Q: The target is a STAS/SEC14 domain-containing protein from Polyangiaceae: MTMGRREPRGLDPGDAPPSTARPARTLQLGAHHVELEDPDTCTVRFGGDLDERDVALILDAFEAFAITRERAYLLIDLATIGRITPGARRLSGMRQLPPQYAGLTLFGGTFEQQLVAKLATMAGWLLRGRALGKPKPVCVDRERDARAWVAAQRAKR

The starting binder is a nanobody, numbered sequentially rather than by an antibody scheme: QVQLQESGGGLVQPGGSLRLSCAASGFTFSKYVMSWVRQAPGEGREWVSAIHHYDGRTYYADSVKGRFTIARDNVKNTLYLLMDSLKSDDTAVYYCARHVIDFSRQTVSKIWGQGTQVTVSS

Predicted structure:
């Protein structure tokens, strides 16, 4: 008798890894990747140009991570970002994030890259985040400054 | 084959109530976080609610908090959304969704049902 238990395993961030698994904390999405860190941190790292499909995949990963938590923070490493298409900028500002979204910080990159990325994410904050009491997106120089900002946000809870 | 089938939508007056159901098959339902999302005409997708598989912890969008209740029955493989105090702004197609991050395949996916229409007419 054959048991029908060969379903794909759920790899929801809340699931325990399989007993034979490697730590699966990094998700490669095209040229970019997302680092999912317990309890509440999602860091995006780019590998070049960013288009609308890339943004959709990155935000889908953040959603899947965030819906299993009380809160989740989005950290954006701009060091290796390429051109950001108009579609990517628009989606970054217009996509509704889940209620668990608790804040966004950007770090690294050039002044121009920070300005472009901040304006795109500020549009989303003005559209929805301000009314929901979410903090403004912030830009900082280094990853450790971004993580300090997240720690400060956690302390206000 | 993974399938999600929503039902229970319909036409209701403001202040009314509905119960949506989502029958799940083709996967181990109890192992997945499940959610409700909705799409109003001309709008993008909006998160409504989610329920965790480990401890049954629930999450709601601010727009529905206090009015909607998400629940799951892991014996019947069914997700529910109990909607009270319905408003015209709740008019949308409602979908249940399973969210999957597959680290082995390096993919993220959402599997959606066909949706069920909820119309709140004033």
């Amino acid at each position: 008798m054959t048991m029908g238990r060969r379903e794909p395993r759920g790899l929801d961030p809340g699931d325990a890894p399989p007993s034979t698994a490697r730590p699966a904390r990094t998700l490669q999405l095209g040229a970019h990747h997302v680092e999912l860190e317990d309890p509440d941190t999602c860091t995006v790292r780019f590998g070049g140009d960013l288009d609308e499909r890339d943004v959709a995949l990155i935000l889908d990963a953040f959603e899947a991570f965030a819906i299993t938590r009380e809160r989740a923070y989005l950290l954006i490493d701009l060091a290796t970002i390429g051109r950001i298409t108009p579609g990517a900028r628009r989606l970054s500002g217009m996509r509704q994030l889940p209620p668990q979204y608790a804040g966004l910080t950007l770090f690294g990159g050039t002044f121009e890259q920070q300005l472009v990325a901040k304006l795109a994410t500020m549009a989303g904050w003005l559209l929805r985040g301000r009314a929901l009491g979410k903090p403004k997106p912030v830009c900082v120089d280094r990853e450790r400054d971004a993580r300090a900002w997240v720690a400060a946000q956690r302390a206000k809870r | 084959q993974v399938q999600l089938q929503e039902s229970g939508g319909g036409l209701v007056q403001p202040g009314g109530s509905l119960r949506l159901s989502c029958a799940a098959s083709g996967f181990t339902f109890s192992k997945y976080v499940m959610s409700w999302v909705r799409q109003a005409p001309g709008e993008g997708r909006e998160w409504v609610s989610a329920i965790h598989h480990y401890d049954g912890r629930t999450y709601y969008a601010d727009s529905v908090k206090g009015r909607f209740t998400i629940a799951r029955d892991n014996v019947k493989n069914t997700l529910y959304l109990l909607m009270d105090s319905l408003k015209s702004d709740d008019t949308a197609v409602y979908y249940c969704a399973r969210h999957v991050i597959d680290f082995s395949r390096q993919t993220v996916s959402k599997i959606w049902g066909q949706g069920t229409q909820v119309t709140v007419s004033s």

A: Every structure and outcome here is a computer prediction, and none is a laboratory measurement.

Q: What does Y59A do in the binder's CDR2?

A: Tyr59 lies against target Arg69 and Gln100 and hydrogen-bonds to the Arg69 backbone. The variant comes out ahead in the prediction and becomes the running best. Ala59 only grazes target Ile67 and Gln100, but the binder repositions and its framework Trp47 reaches Gln100. Removing the ring may allow a fit worth more than the lost bond.

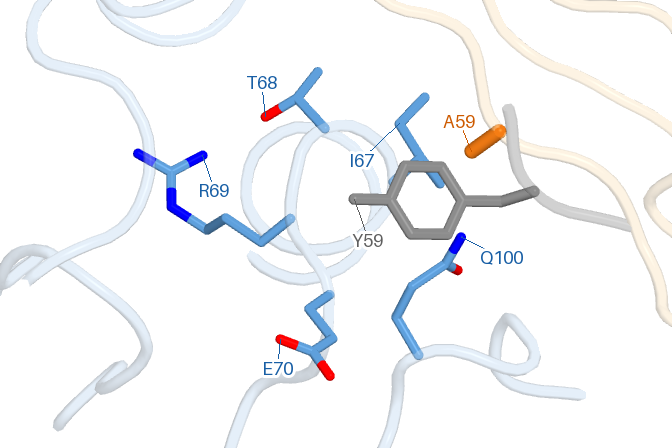
Y59A, with the old side chain gray, the new one orange, and target residues including Ile67, Arg69 and Gln100 blue. These views use one predicted model apiece and draw its polar contacts as dashes; the text goes by what most predictions agree on, which may be fewer bonds.

Q: How about K31W in CDR1 together with R57Y in CDR2?

A: Lys31 has no consistent partner, while Arg57 hydrogen-bonds to the backbone of target Thr68. This pair comes out behind in the prediction and is dropped. In an altered pose, Trp31 meets target Leu11, Tyr57 rests on target Thr68 and Arg69, and binder Tyr54 reaches target Pro17. Losing arginine's bond or charge may outweigh the added packing, though neither swap can be blamed alone.

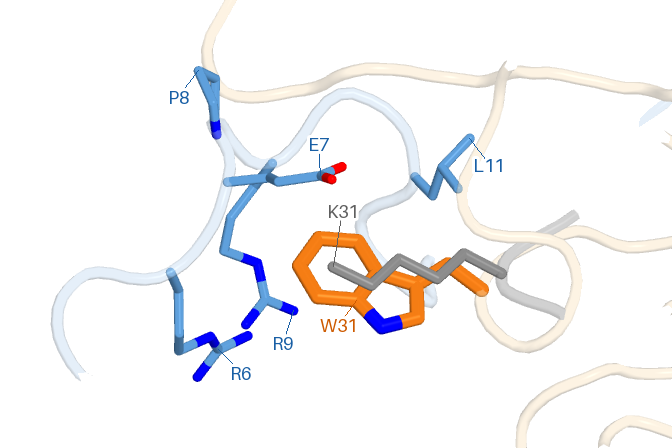
K31W beside target Arg6, Glu7, Pro8, Arg9 and Leu11.

Q: And A50Y?

A: Ala50, in CDR2, sits against Ile67 on a target helix. The prediction puts the variant far behind the running best. No reliable binding arrangement emerges, so new contacts cannot be read. Probably a space suited to a methyl group cannot hold a tyrosine ring.

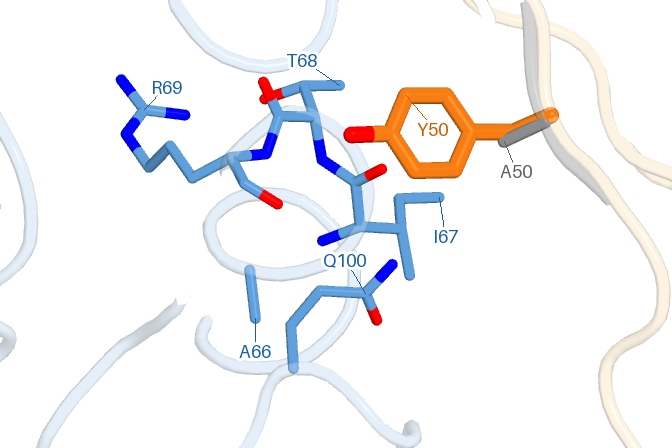
A50Y laid onto the earlier design's pose, near target Ala66, Ile67, Thr68 and Gln100.

Q: What happens with V33W in CDR1?

A: Val33 touches target Ile67 and Thr68. With tryptophan, the design comes out behind in the prediction, so valine stays. The binder's placement is again uncertain, and the likely trouble is too much bulk against the same helix.

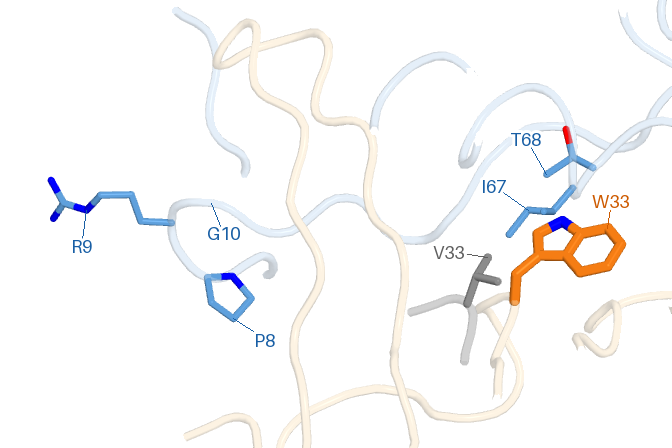
V33W with target Pro8, Arg9, Gly10, Ile67 and Thr68.

Q: What about V100S in CDR3?

A: Binder Val100 makes no lasting contact with the target. Serine comes out ahead in the prediction and is carried forward. It finds no partner either, while the binder moves and its Gln106 stops packing against target Gln28. The contacts do not explain the gain, which could reflect a change in how the loop sits.

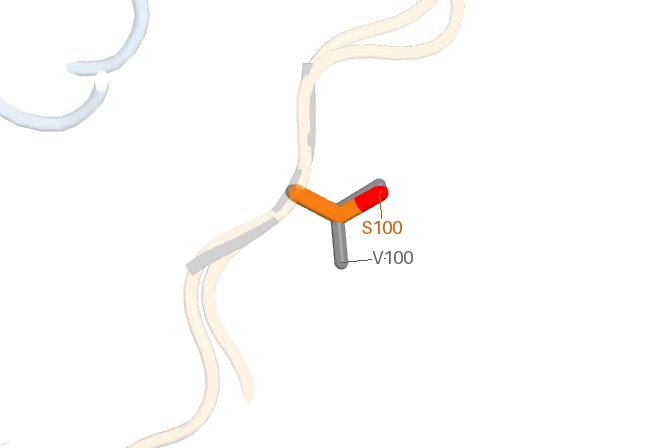
V100S, with no target residue close enough to draw.

Q: Suppose H52R in CDR2 is paired with S104Q in CDR3?

A: His52 rests on target Thr68, and Ser104 has no regular partner. The pair comes out ahead in the prediction, and both swaps join the running best. Arg52 keeps the packing and hydrogen-bonds to the Thr68 backbone, while binder Arg57 loses its own bond there as the pose adjusts. Gln104 remains unengaged. Arginine's long reach may help, but the two swaps are not tested separately.

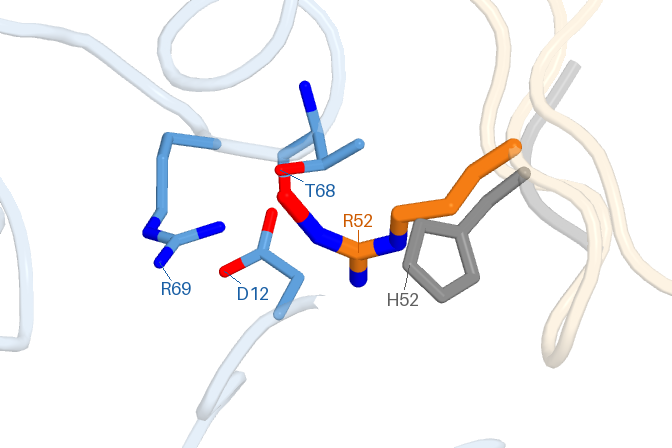
H52R near target Asp12, Thr68 and Arg69.

Q: Does Y54L change anything?

A: Tyr54, in CDR2, only brushes target Thr68 at this stage. The variant comes out about level in the prediction, so tyrosine stays. The binder moves, and Leu54 holds no contact. There seems to be little interaction to lose.

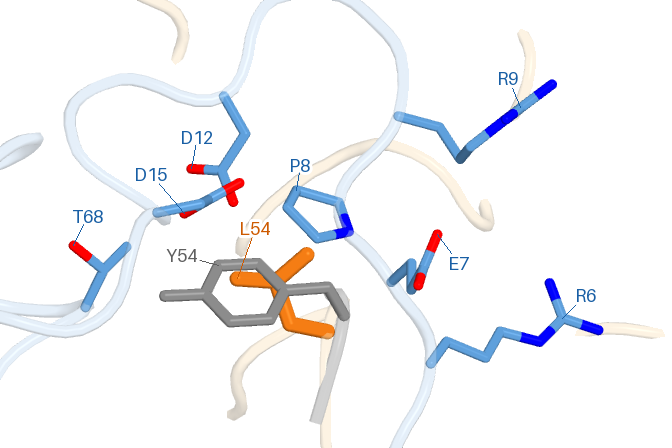
Y54L with target residues including Arg9, Asp12, Asp15 and Thr68.

Q: How does Q106Y fare in CDR3?

A: Gln106 lies along a target strand, touching Leu27 and hydrogen-bonding to the backbone of Thr26 and Gln28. Tyrosine comes out behind in the prediction and is not kept. It leans on Leu27 and Gln28 without those bonds. In the changed pose, binder Trp47 gains target Gln100, and binder Val33 loses target Thr68. Glutamine's amide can both donate and accept hydrogen bonds, which probably suits exposed backbone better than a ring does.

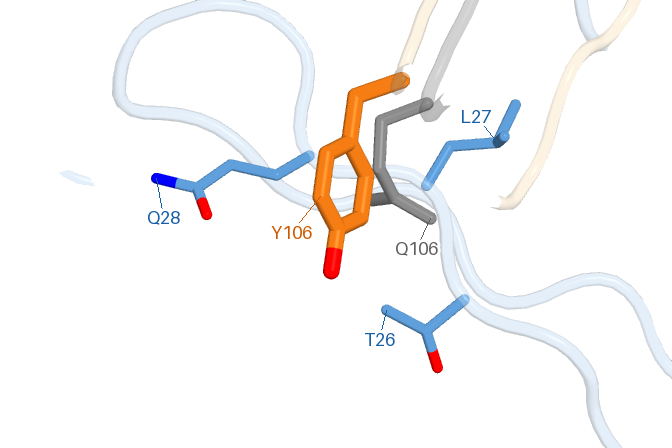
Q106Y beside target Thr26, Leu27 and Gln28.

Q: What does R57K do?

A: Binder Arg57 now forms a salt bridge with Glu70 in a target loop. The prediction is about even, leaving the running best unchanged. Lys57 keeps the bridge, and binder Tyr32 picks up target Leu11. Either positive side chain appears to serve.

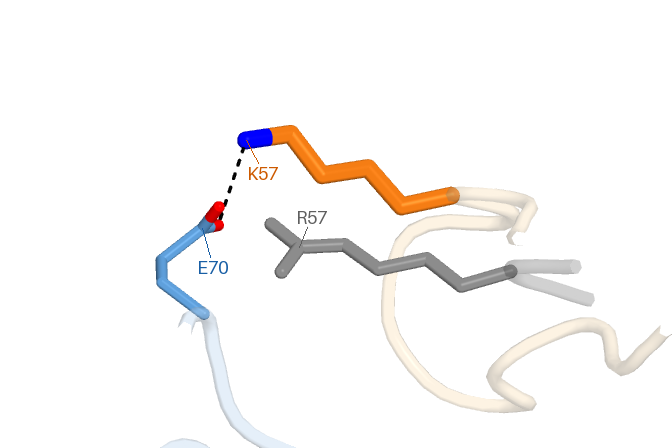
R57K and target Glu70.

Q: And I101Y in CDR3?

A: Ile101 sits between the target's strand residue Leu27 and helix residue Ala64. This variant comes out far behind in the prediction. It yields no dependable pose to inspect, but a longer, rigid ring with a polar tip plausibly cannot fit the nonpolar space that isoleucine fills.

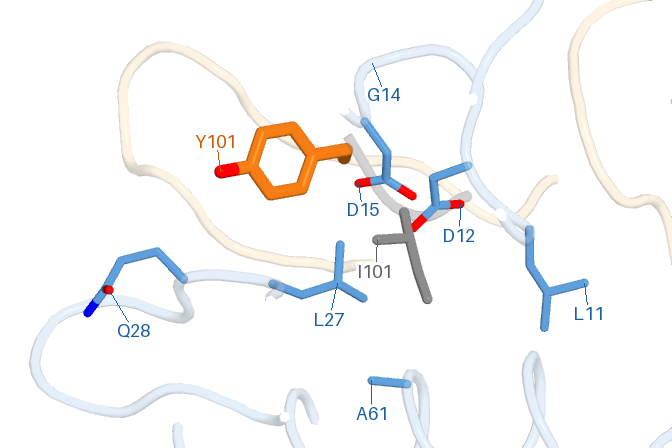
I101Y among target residues including Leu11, Asp15, Leu27 and Ala61.

Q: How does V33A compare?

A: Binder Val33 still contacts target Ile67 and Thr68. Alanine comes out ahead in the prediction, giving a new running best. Ala33 touches only Ile67, while binder Trp47 gains packing against target Glu63 and Gln96 and a hydrogen bond to the Gln96 backbone. A smaller side chain may let this face settle onto the target, which also fits the setback with tryptophan at position 33.

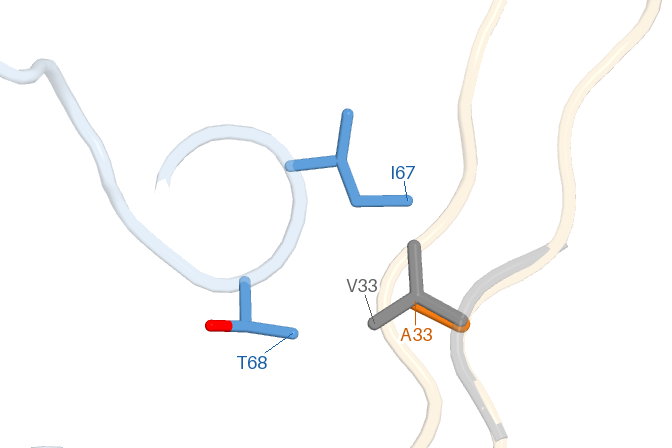
V33A near target Ile67 and Thr68, with the old binder laid onto the new pose.

Q: What about Y54Q?

A: In this running best, binder Tyr54 lies against target Pro17, Pro18 and Thr68 and hydrogen-bonds to the Thr68 backbone. Glutamine roughly ties in the prediction and is not adopted. Gln54 just skims Thr68, but binder Arg52 regains a bond to that residue's backbone, perhaps offsetting the loss.

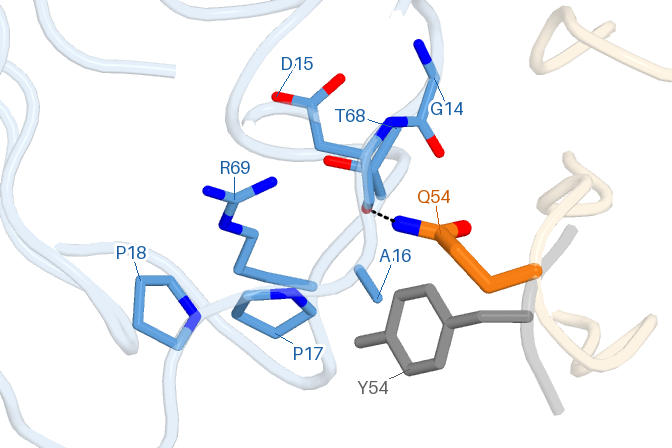
Y54Q with target residues including Pro17, Pro18 and Thr68.

Q: What comes of F103I in CDR3?

A: Phe103 covers Arg25, Thr26 and Leu36 on the target's strands. The prediction places the variant neither ahead nor behind, and phenylalanine remains. Ile103 contacts target Arg25 and Leu27, while binder Ile101 takes over Leu36. The two hydrophobic side chains seem able to share this patch in different ways.

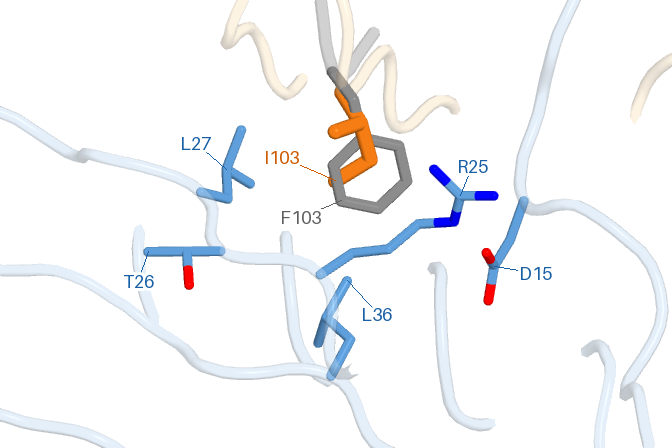
F103I with target Asp15, Arg25, Thr26, Leu27 and Leu36.

Q: And R105G, in the same loop?

A: Arg105 has no persistent contact with the target. Glycine comes out far behind in the prediction, so arginine stays. Gly105 lightly touches target Arg25 and Leu27, the binder repositions, and its Gln106 loses the backbone bonds to target Thr26 and Gln28. Glycine's flexibility may undo the loop shape that presents its neighbor to the strand.

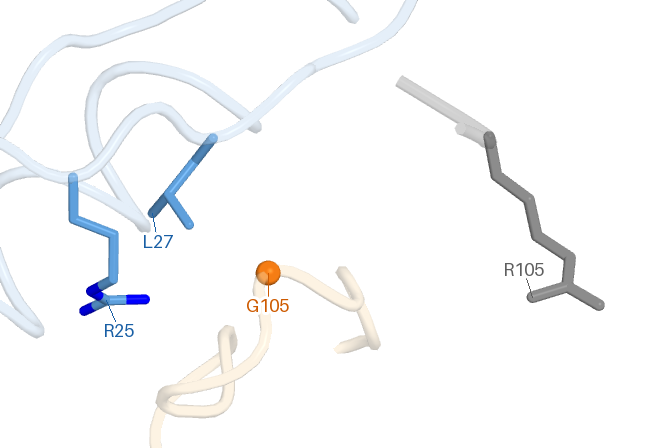
R105G near target Arg25 and Leu27, with the old binder laid onto the new pose.

Q: What if Y54R and R57N come together in CDR2?

A: Tyr54 engages target Pro17, Pro18 and Thr68, and Arg57 pairs with target Glu70. The result is about level in the prediction, and neither swap is kept. Arg54 has no stable partner, Asn57 scarcely reaches Glu70, and binder His53 loses its hydrogen bond to the backbone of target Asp15. The contacts do not explain why these losses cost so little.

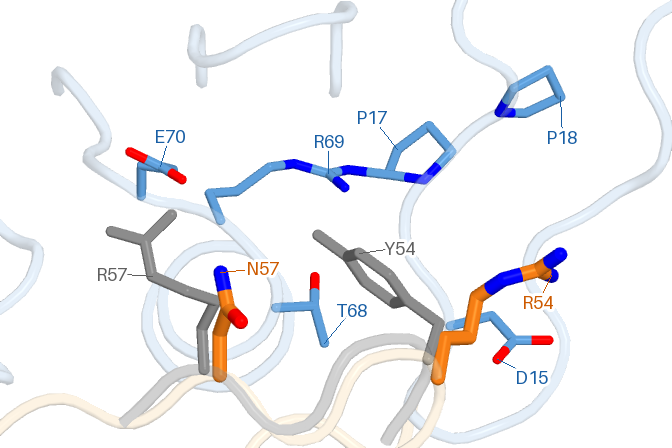
Y54R and R57N with target residues including Asp15, Pro17, Thr68 and Glu70.

Q: How about Y54D alone?

A: Binder Tyr54 starts with the same packing and its bond to target Thr68. Aspartate also comes out about even in the prediction, so the running best stands. Asp54 keeps none of those contacts, and the bond from binder His53 to target Asp15 again disappears. With such different side chains tolerated, position 54 probably contributes little.

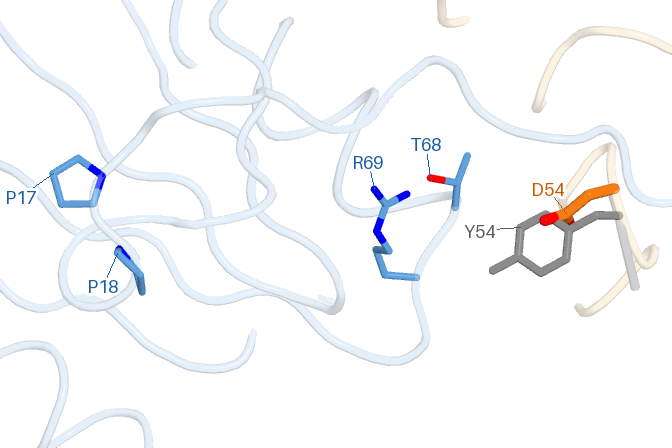
Y54D beside target Pro17, Pro18, Thr68 and Arg69.

Q: What does D102N do in CDR3?

A: Asp102 touches target Asp12, bringing two negative charges close. The prediction shows essentially no change, and aspartate is retained. Asn102 rests on target Leu11 instead, and binder Ala59 gains target Gln100. The repulsion may be mild, or the target's loop flexible enough to accommodate it.

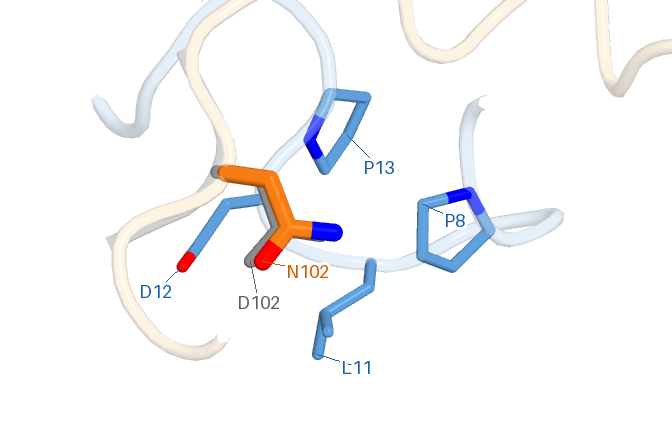
D102N with target Pro8, Leu11, Asp12 and Pro13.

Q: How does R57K behave now that the binder carries Ala33?

A: Binder Arg57 still bridges to target Glu70. Lysine once more comes out level in the prediction and is not carried forward. It forms the same salt bridge, which suggests that arginine's particular shape is unnecessary here.

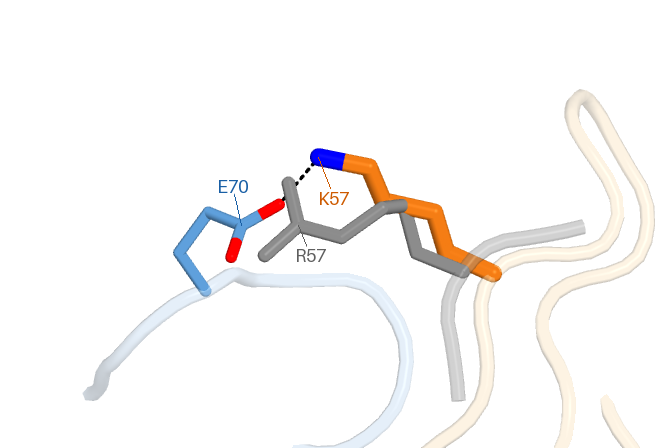
R57K next to target Glu70.

Q: Which design is best overall?

A: The one carrying V33A, H52R, Y59A, V100S and S104Q. It comes out far ahead of the start in the prediction, with a confidently modelled interface.

Its sequence is: QVQLQESGGGLVQPGGSLRLSCAASGFTFSKYAMSWVRQAPGEGREWVSAIRHYDGRTAYADSVKGRFTIARDNVKNTLYLLMDSLKSDDTAVYYCARHSIDFQRQTVSKIWGQGTQVTVSS

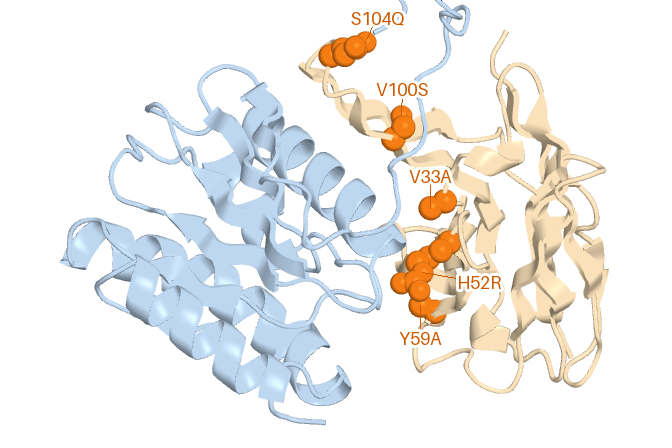
The whole final complex, with the target pale blue, the binder pale orange and side chains that differ from the start as orange spheres.

Q: What does this target want from a binder?

A: The predictions favor small side chains around target Ile67, with alanine at binder positions 33, 50 and 59. These appear to let binder Trp47 spread across target Glu63, Ile67 and the loop from Gln96 to Pro99. Binder Arg52, favored together with Gln104, rests on target Thr68 and ends up bonded to the backbone of target Arg69.

In CDR3, they favor isoleucine at 101 against target Leu27 and Ala64, a hydrophobic residue such as phenylalanine or isoleucine at 103, and glutamine at 106 to bond with the target's strand. Binder Ser100 and Arg105 are preferred despite lacking direct partners. Binder His99 and Val108 also rest on the helix, and Lys110 pairs with target Asp60 and Glu63, although no swap tests these three.

Binder positions 54, 57 and 102 look more forgiving. What the predictions disfavor is a bulky aromatic ring at 33, 50 or 101, tyrosine in place of the amide at 106, and glycine at 105.